How do you cover a protein surface where greasy side chains sit right beside charged ones? Burying the nonpolar parts pays, but burying a charge without a partner costs, so a binder has to supply both kinds of chemistry in close quarters. That was the problem facing a nanobody (VHH) against a PaaI family thioesterase from Oceanidesulfovibrio. All structures and binding effects here are model predictions, and none was measured experimentally.

Target sequence, possibly one domain of the protein: MVSSDYLNALLRGDLHVNRLFAFLGVEVVVLEPEECVLGLVIRPELLQGAGIMPGGIAATLLDEAMAHVVLAGMQNSQSTATVELSVRFLAPVAESEHVTARARPLKRGKRVVTVEAELLKDDGTIAAKGMASFLVT

Starting nanobody: QVQLQESGGGLVQPGGSLRLSCIASGRTISSLSTGWFRQVPGKERTFVSGIFGPGGRTYYVNSVKGRFTISRDRAKNTVYLQMNSLKPEDTAVYYCAARIFGGIKMYWGQGTQVTVSS

Predicted starting complex, target first:
């Protein structure tokens, strides 16, 4: 479900409209049709046993950034679903590090939106890259 | 627990400049993601610019890139928004905002009015 109220709440910083964002502590930095940027400081609760961020958390942040750039370009009457998601993990992220997932559309077709994203550490290191396709109905 | 106080708003002609200031108290700005939002009457508050994470990476909404510059002075616990080449479309109440790293609560200032008209 796409709602202008939902997107506006995120833009106001009200994370309670998205329980996953609230649980993770996601920063909604940019939310526009051409770009979505989500930030996250890696808390101890998000680490696995080696003291690094799990690949699943990285993939989640990338997927959400890509999904939200799609949502930001949609009309309220439309809905979207992920068709495929691929992620390549390139560098570890440690406790207390800050990362940003930056997503942008590669092609915004009438029914299919192809999106790319990267997960960046503050020093510019690319920790992961992702691509996804979304159906818009 | 975090208090924010904006200043620097006012009336300015198109093409003019203003610098907004936001003094934080309760926590050092080196432990906060900080930023500016703006609100036009009847519309929702929208992001303008921010400084995020311990590394202080800056971001801007596309409509202000190249015209606005966000910065901070850790010694004064203050965040600034330098606004150049102002347009009537920039007319809004500007709010300073902050979030403690890893936290979910947004802290807001009271807002400062910026009016761009001839």
């Amino acid at each position: 479900m796409v709602s202008s109220d939902y997107l506006n709440a995120l833009l106001r910083g009200d994370l309670h409209v998205n329980r996953l964002f609230a649980f993770l502590g996601v920063e909604v930095v940019v939310l526009e049709p051409e770009e979505c940027v989500l930030g996250l400081v890696i808390r101890p609760e998000l680490l696995q046993g080696a003291g690094i961020m799990p690949g699943g958390i990285a993939a989640t942040l990338l997927d959400e950034a890509m999904a939200h750039v799609v949502l930001a370009g949609m009309q309220n009457s439309q809905s979207t679903a992920t068709v495929e998601l691929s992620v390549r993990f390139l560098a570890p992220v440690a406790e207390s590090e800050h990362v940003t997932a930056r997503a942008r559309p590669l092609k915004r077709g009438k029914r299919v939106v192809t999106v790319e994203a990267e997960l960046l550490k503050d020093d510019g290191t690319i920790a992961a890259k992702g691509m996804a396709s979304f159906l818009v109905t | 627990q975090v208090q924010l106080q904006e200043s620097g708003g006012g009336l300015v002609q198109p093409g003019g400049s203003l610098r907004l200031s936001c003094i934080a108290s309760g926590r050092t700005i080196s432990s906060l993601s900080t930023g500016w939002f703006r609100q036009v009457p009847g519309k929702e508050r929208t992001f303008v610019s921010g400084i995020f994470g311990p590394g202080g990476r800056t971001y801007y909404v596309n409509s202000v890139k190249g015209r606005f510059t966000i910065s901070r002075d850790r010694a004064k616990n203050t965040v600034y928004l330098q606004m150049n080449s102002l347009k009537p479309e920039d007319t809004a109440v500007y709010y300073c905002a902050a979030r403690i790293f890893g936290g979910i609560k947004m802290y807001w200032g009271q807002g400062t009015q910026v009016t761009v008209s001839s």

Numbering runs sequentially along each chain, with no antibody scheme, and residues belong to the binder unless marked as the target's.

At the start, S33 in CDR1 hydrogen-bonded to target E27. In CDR2, F52 and Y59 lay on target V29 and P54 on target H98. CDR3 reached target L15, A22 and V41, while framework E44 formed a salt bridge with target R12. This design served as the current lead until a variant outranked it.

The first variant combined F to Q at position 52 with R to Y at position 57, and it looked like a worse binder in the prediction. No reliable pose emerged. F52 had covered target V29, and R57 had hydrogen-bonded to the backbone of target K121. Polar glutamine is probably a poorer cover for valine, but either CDR2 mutation could have been responsible.

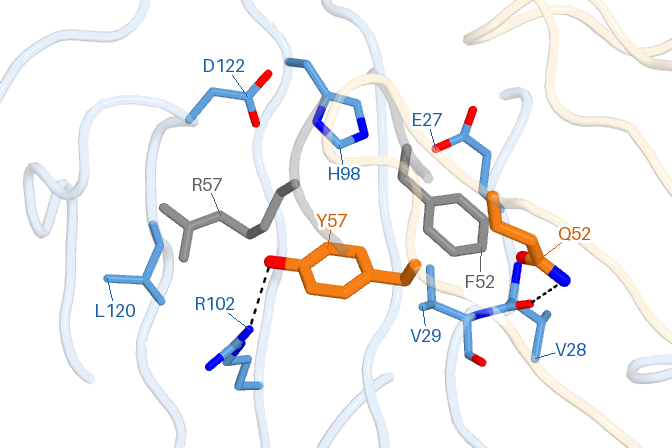
F to Q at 52 and R to Y at 57 near target E27, V29 and D122, with old side chains gray, new ones orange and target residues blue. These views use one predicted model apiece and draw its polar contacts as dashes; a bond that most other predictions lack is treated as absent in the text.

I to V at position 104 gave predicted affinity about level with the current lead. The smaller CDR3 side chain still touched target L15 and A22, so the extra carbon seemed dispensable. Elsewhere, R45 met target R12 and R57 lost its bond to target K121. The lead stayed.

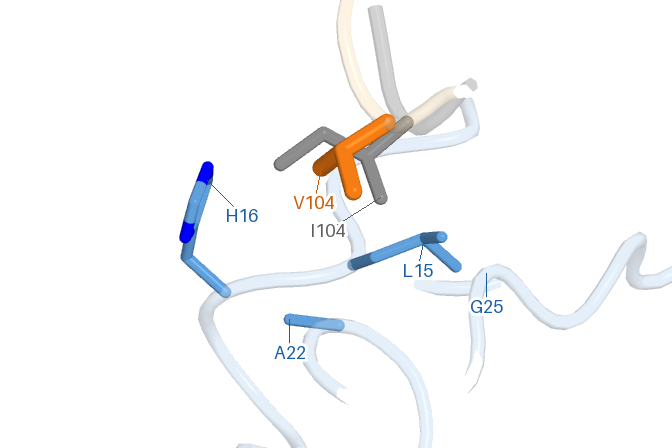
I to V at 104 beside target L15, H16 and A22.

For F to Y at position 101, I to V at position 104 and K to D at position 105, predicted binding moved upward. Y101 stayed on target V41, V104 traded target L15 for H16 while keeping A22, and D105 grazed target H16, where lysine had made no steady contact. F37 and E44 settled against target R12, although E44 left target N8 and Y59 left target T100. Since valine alone had been neutral, the other mutations or the combination probably mattered. All three were carried forward.

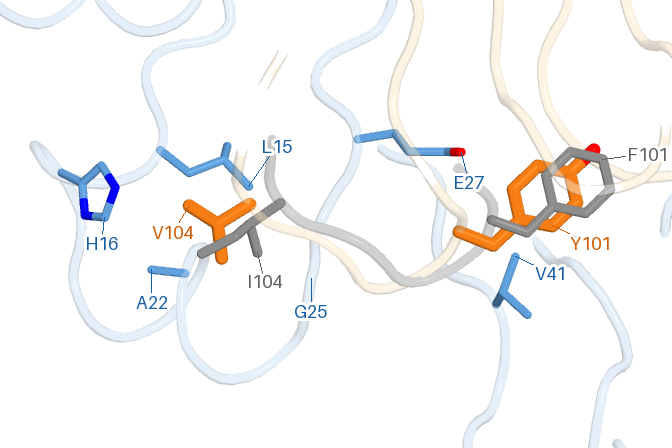
I to V at 104 and F to Y at 101 with target H16, A22 and V41.

Scoring F to P at position 52, G to D at position 53 and V to F at position 104 suggested far poorer binding, with no dependable pose. Proline removed the aromatic ring lying on target E27 and V29. Aspartate brought a negative charge near target E27 and D122, and phenylalanine may have been too large beside target H16 and A22.

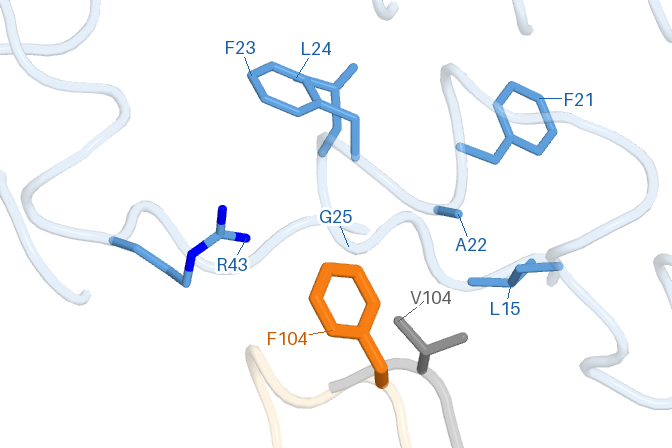
V to F at 104 among target L15, F21, A22 and G25.

With S to G at position 33 and Y to G at position 59, binding would probably be severely compromised. The complex could not be modelled with confidence. These mutations deleted both the hydroxyl that bonded to target E27 and the ring spanning target V29, V30 and V37, leaving nothing to fill either role.

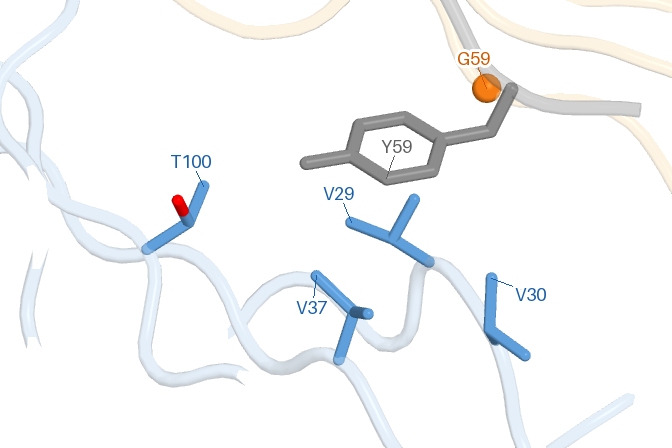
Y to G at 59 opposite target V29, V30 and V37.

The variant with L to A at position 32 and Y to F at position 101 looked like a much worse binder in the model, and its placement was uncertain. The contacts did not explain this: L32 had no steady target contact, and phenylalanine had already sat on target V41 in the starting design. L32 may have supported CDR1 from within, or the tyrosine hydroxyl may have mattered.

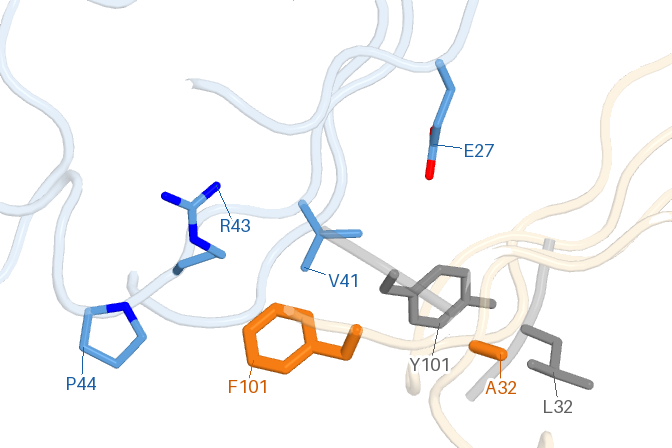
Y to F at 101 and L to A at 32, with target E27, V41 and R43.

F to M at position 52, G to M at position 53 and M to H at position 106 brought a large loss of predicted affinity and no trustworthy pose. Flexible methionine replaced the flat ring on target V29. G53 had lain just within reach of target E27, H98 and D122, perhaps with little room for a side chain, and histidine made the contact with target G13 more polar.

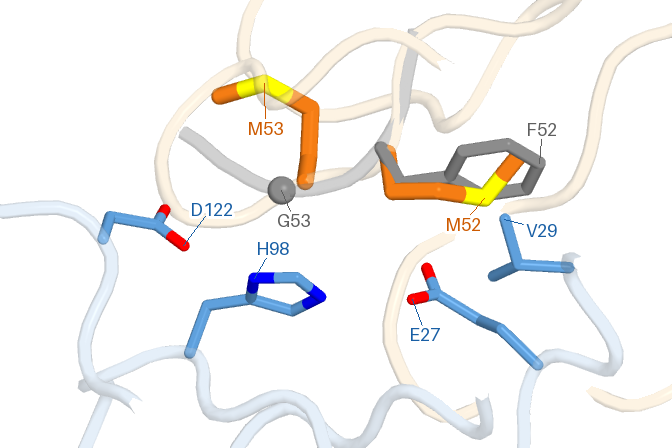
F to M at 52 and G to M at 53, laid onto the lead's pose near target E27, V29 and H98.

With R to Q at position 99 and G to S at position 103, the predicted direction was upward. R99 had bonded to the backbone of target G13 and leaned on target L15. The shorter, neutral Q99 instead bonded to the backbone of target V26 and rested against target E27. S103 only brushed target G25, but V104 added target F21 and G25, and D105 gained a hydrogen bond to target H16. CDR3 seemed to have seated more closely, and this pair entered the current lead.

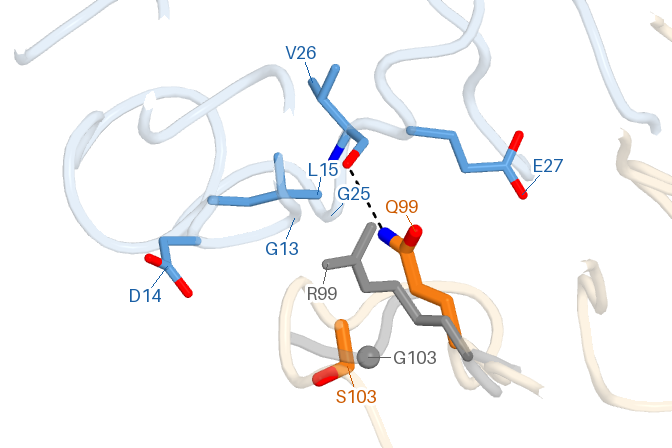
R to Q at 99 and G to S at 103 near target G13, G25, V26 and E27.

Scoring I to P at position 100 suggested better binding. Neither residue made steady contact with the target, so the contacts offered no explanation. Proline restricts the backbone and may have held CDR3 in a useful shape between Q99 and Y101. It was kept.

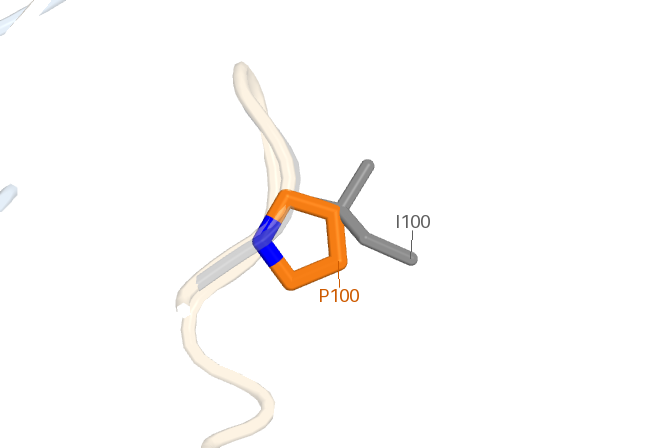
I to P at 100, with no target residue close enough to draw.

Given Q to N at position 99, V to Y at position 104 and D to Y at position 105, binding would probably be badly weakened. No convincing pose was found. Asparagine may have been too short to reach the backbone of target V26, and D105's bond to target H16 lost its carboxylate. Tyrosine also put a large ring where valine had nestled among target L15, H16, F21, A22 and G25.

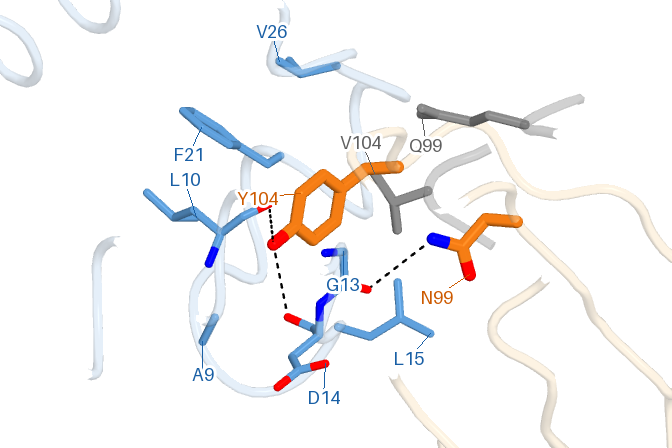
V to Y at 104 and Q to N at 99 near target L15, F21 and V26.

The variant carrying R to T at position 57 and S to G at position 103 looked far weaker computationally, without a settled pose. In the current lead, R57 bonded to target T100 and lay against target D122, and threonine offered neither its reach nor its charge. Earlier designs had docked with G103, which cast suspicion on position 57 without isolating it.

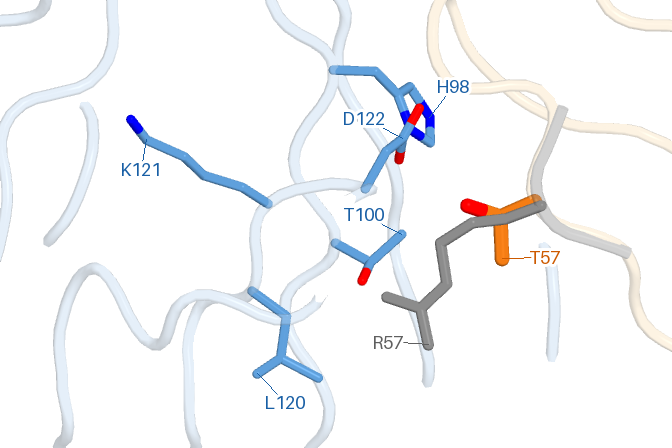
R to T at 57, laid onto the lead's pose near target T100 and D122.

P to S at position 54 produced a loss of predicted affinity. The proline ring had rested on target H98, whereas serine lost that contact and only skimmed target D122. This single mutation argued for proline, probably for both its nonpolar surface and its hold on the CDR2 turn.

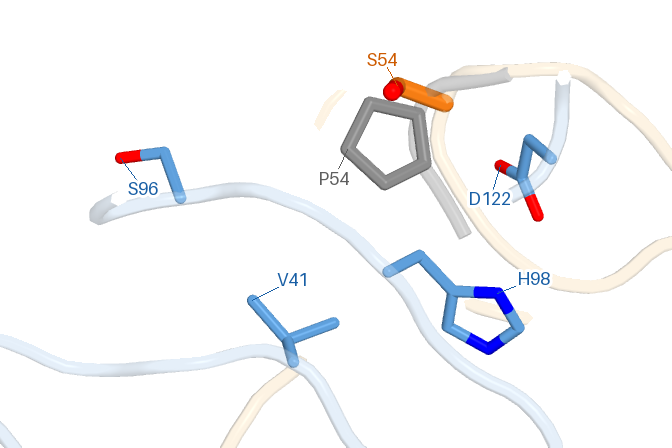
P to S at 54 beside target H98 and D122.

For S to H at position 33, P to S at position 54 and Y to M at position 59, predicted binding went sharply downward, and no pose was credible. S54 was already known to be unfavorable in the model. Crowding by histidine at target E27, or losing the ring over target V29 and V37, plausibly added to the damage.

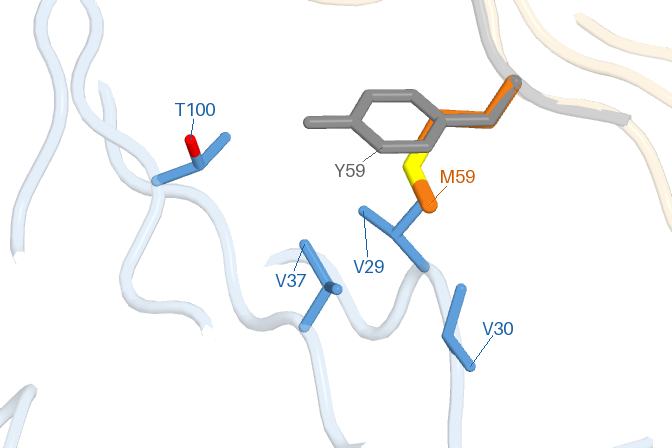
Y to M at 59, laid onto the lead's pose against target V29 and V37.

Scoring G to D at position 55 and Y to E at position 101 suggested much poorer binding, with the docking left unresolved. G55 had bonded to target D122 through its backbone, so aspartate risked setting two negative charges together. Glutamate likewise put a charge where a ring had covered target V41.

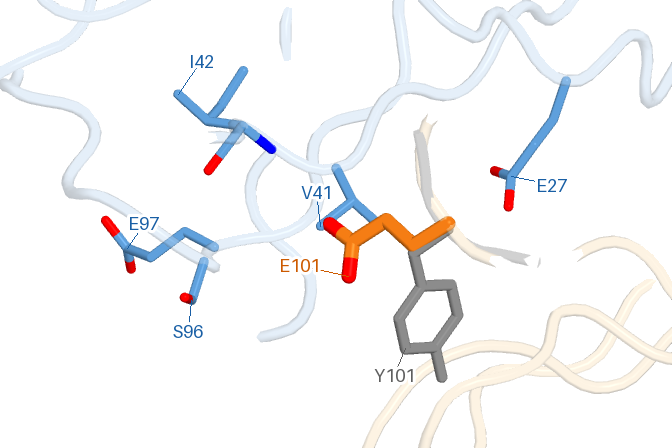
Y to E at 101, laid onto the lead's pose near target E27 and V41.

With S to A at position 33 and P to T at position 54, binding would probably be greatly impaired. The model gave no firm placement. Alanine is small enough to argue against crowding, but it could not hydrogen-bond to target E27, and threonine removed the proline ring from target H98.

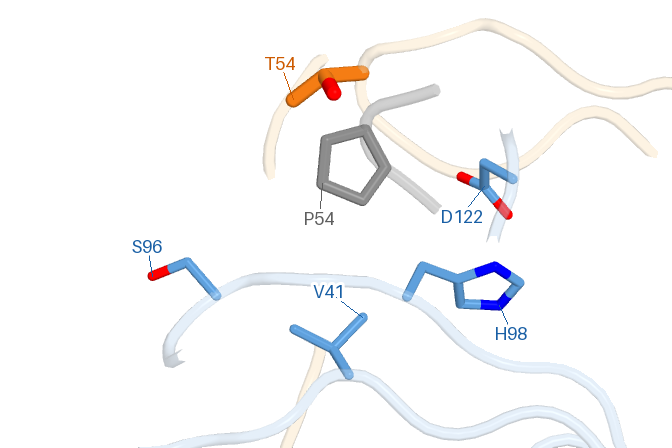
P to T at 54, laid onto the lead's pose near target H98 and D122.

The variant with Y to N at position 101 and V to P at position 104 looked like a worse binder in the prediction. N101 still reached target V41, but P104 kept only target H16 and A22, giving up L15, F21 and G25. R57 also left target D122. Reduced nonpolar coverage was a plausible cause.

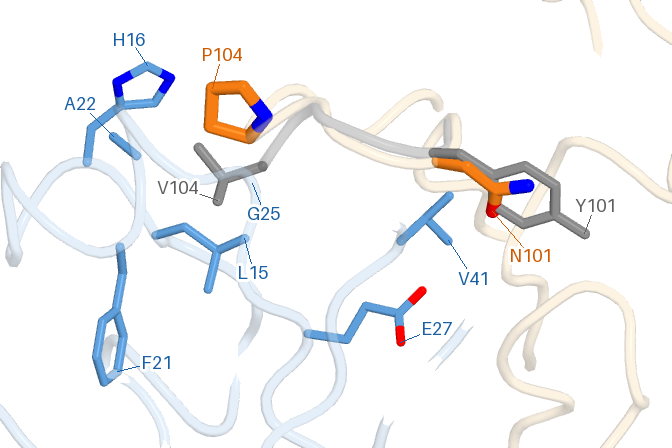
V to P at 104 and Y to N at 101 with target F21, A22 and V41.

G to N at position 55 with R to K at position 57 gave a gain in predicted affinity. N55 both hydrogen-bonded to target D122 and lay against it, where glycine had offered only backbone. K57 gave up arginine's bond to target T100 but stayed beside target D122. A neutral donor and a positive neighbor plausibly suited that acid, and the pair joined the current lead.

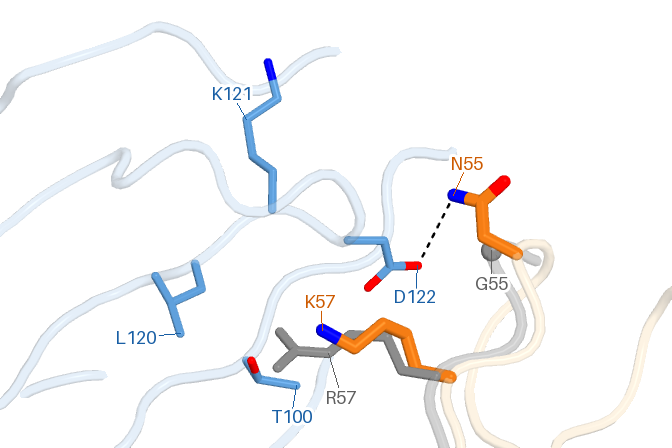
R to K at 57 and G to N at 55 near target T100 and D122.

For S to D at position 33, Y to R at position 101 and S to G at position 103, predicted binding fell steeply, with no reliable pose. Aspartate would have faced the like charge of target E27, arginine replaced the ring on target V41, and the light touch of S103 on target G25 was put at risk. Their shares could not be separated.

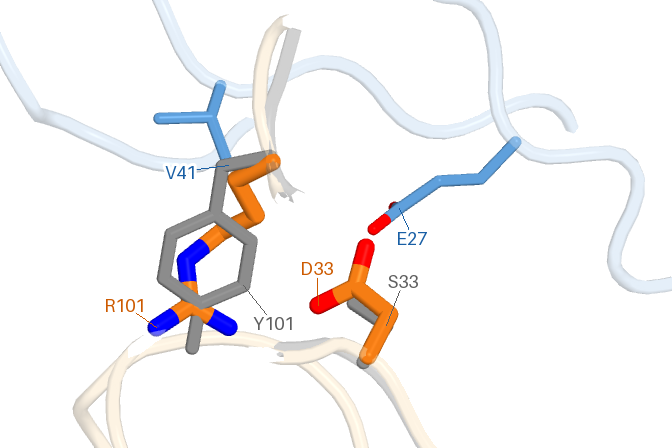
S to D at 33 and Y to R at 101, laid onto the lead's pose near target E27 and V41.

The best design overall carried N55, K57, Q99, P100, Y101, S103, V104 and D105. It had a confidently modelled interface and was predicted to bind far better than the start.

Final nanobody: QVQLQESGGGLVQPGGSLRLSCIASGRTISSLSTGWFRQVPGKERTFVSGIFGPNGKTYYVNSVKGRFTISRDRAKNTVYLQMNSLKPEDTAVYYCAAQPYGSVDMYWGQGTQVTVSS

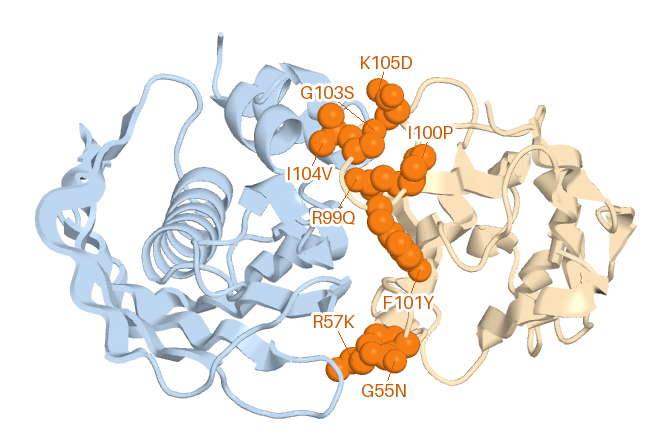
The final complex, with the target pale blue, the binder pale orange and side chains that differ from the start as orange spheres.

So what did this target want? The predictions favored aromatic rings at 52, 59 and 101 over the target's V29, V37 and V41, proline at 54 against target H98, and a compact branched side chain at 104 beside target L15, F21 and A22. Around these they favored matched polar partners: S33 for target E27, Q99 for the backbone of target V26, D105 for target H16, and N55 with a long basic residue at 57 for target D122. Framework F37, E44 and R45 engaged target R12, and proline at 100 helped without any steady contact.

The predictions discouraged acids facing target E27 or D122, charges at 101, large rings at 104, side chains at 53, and replacing S33, F52, P54 or Y59. Most of these lessons came from combined mutations, so the firmest were the two prolines and the near equivalence of valine and isoleucine at 104.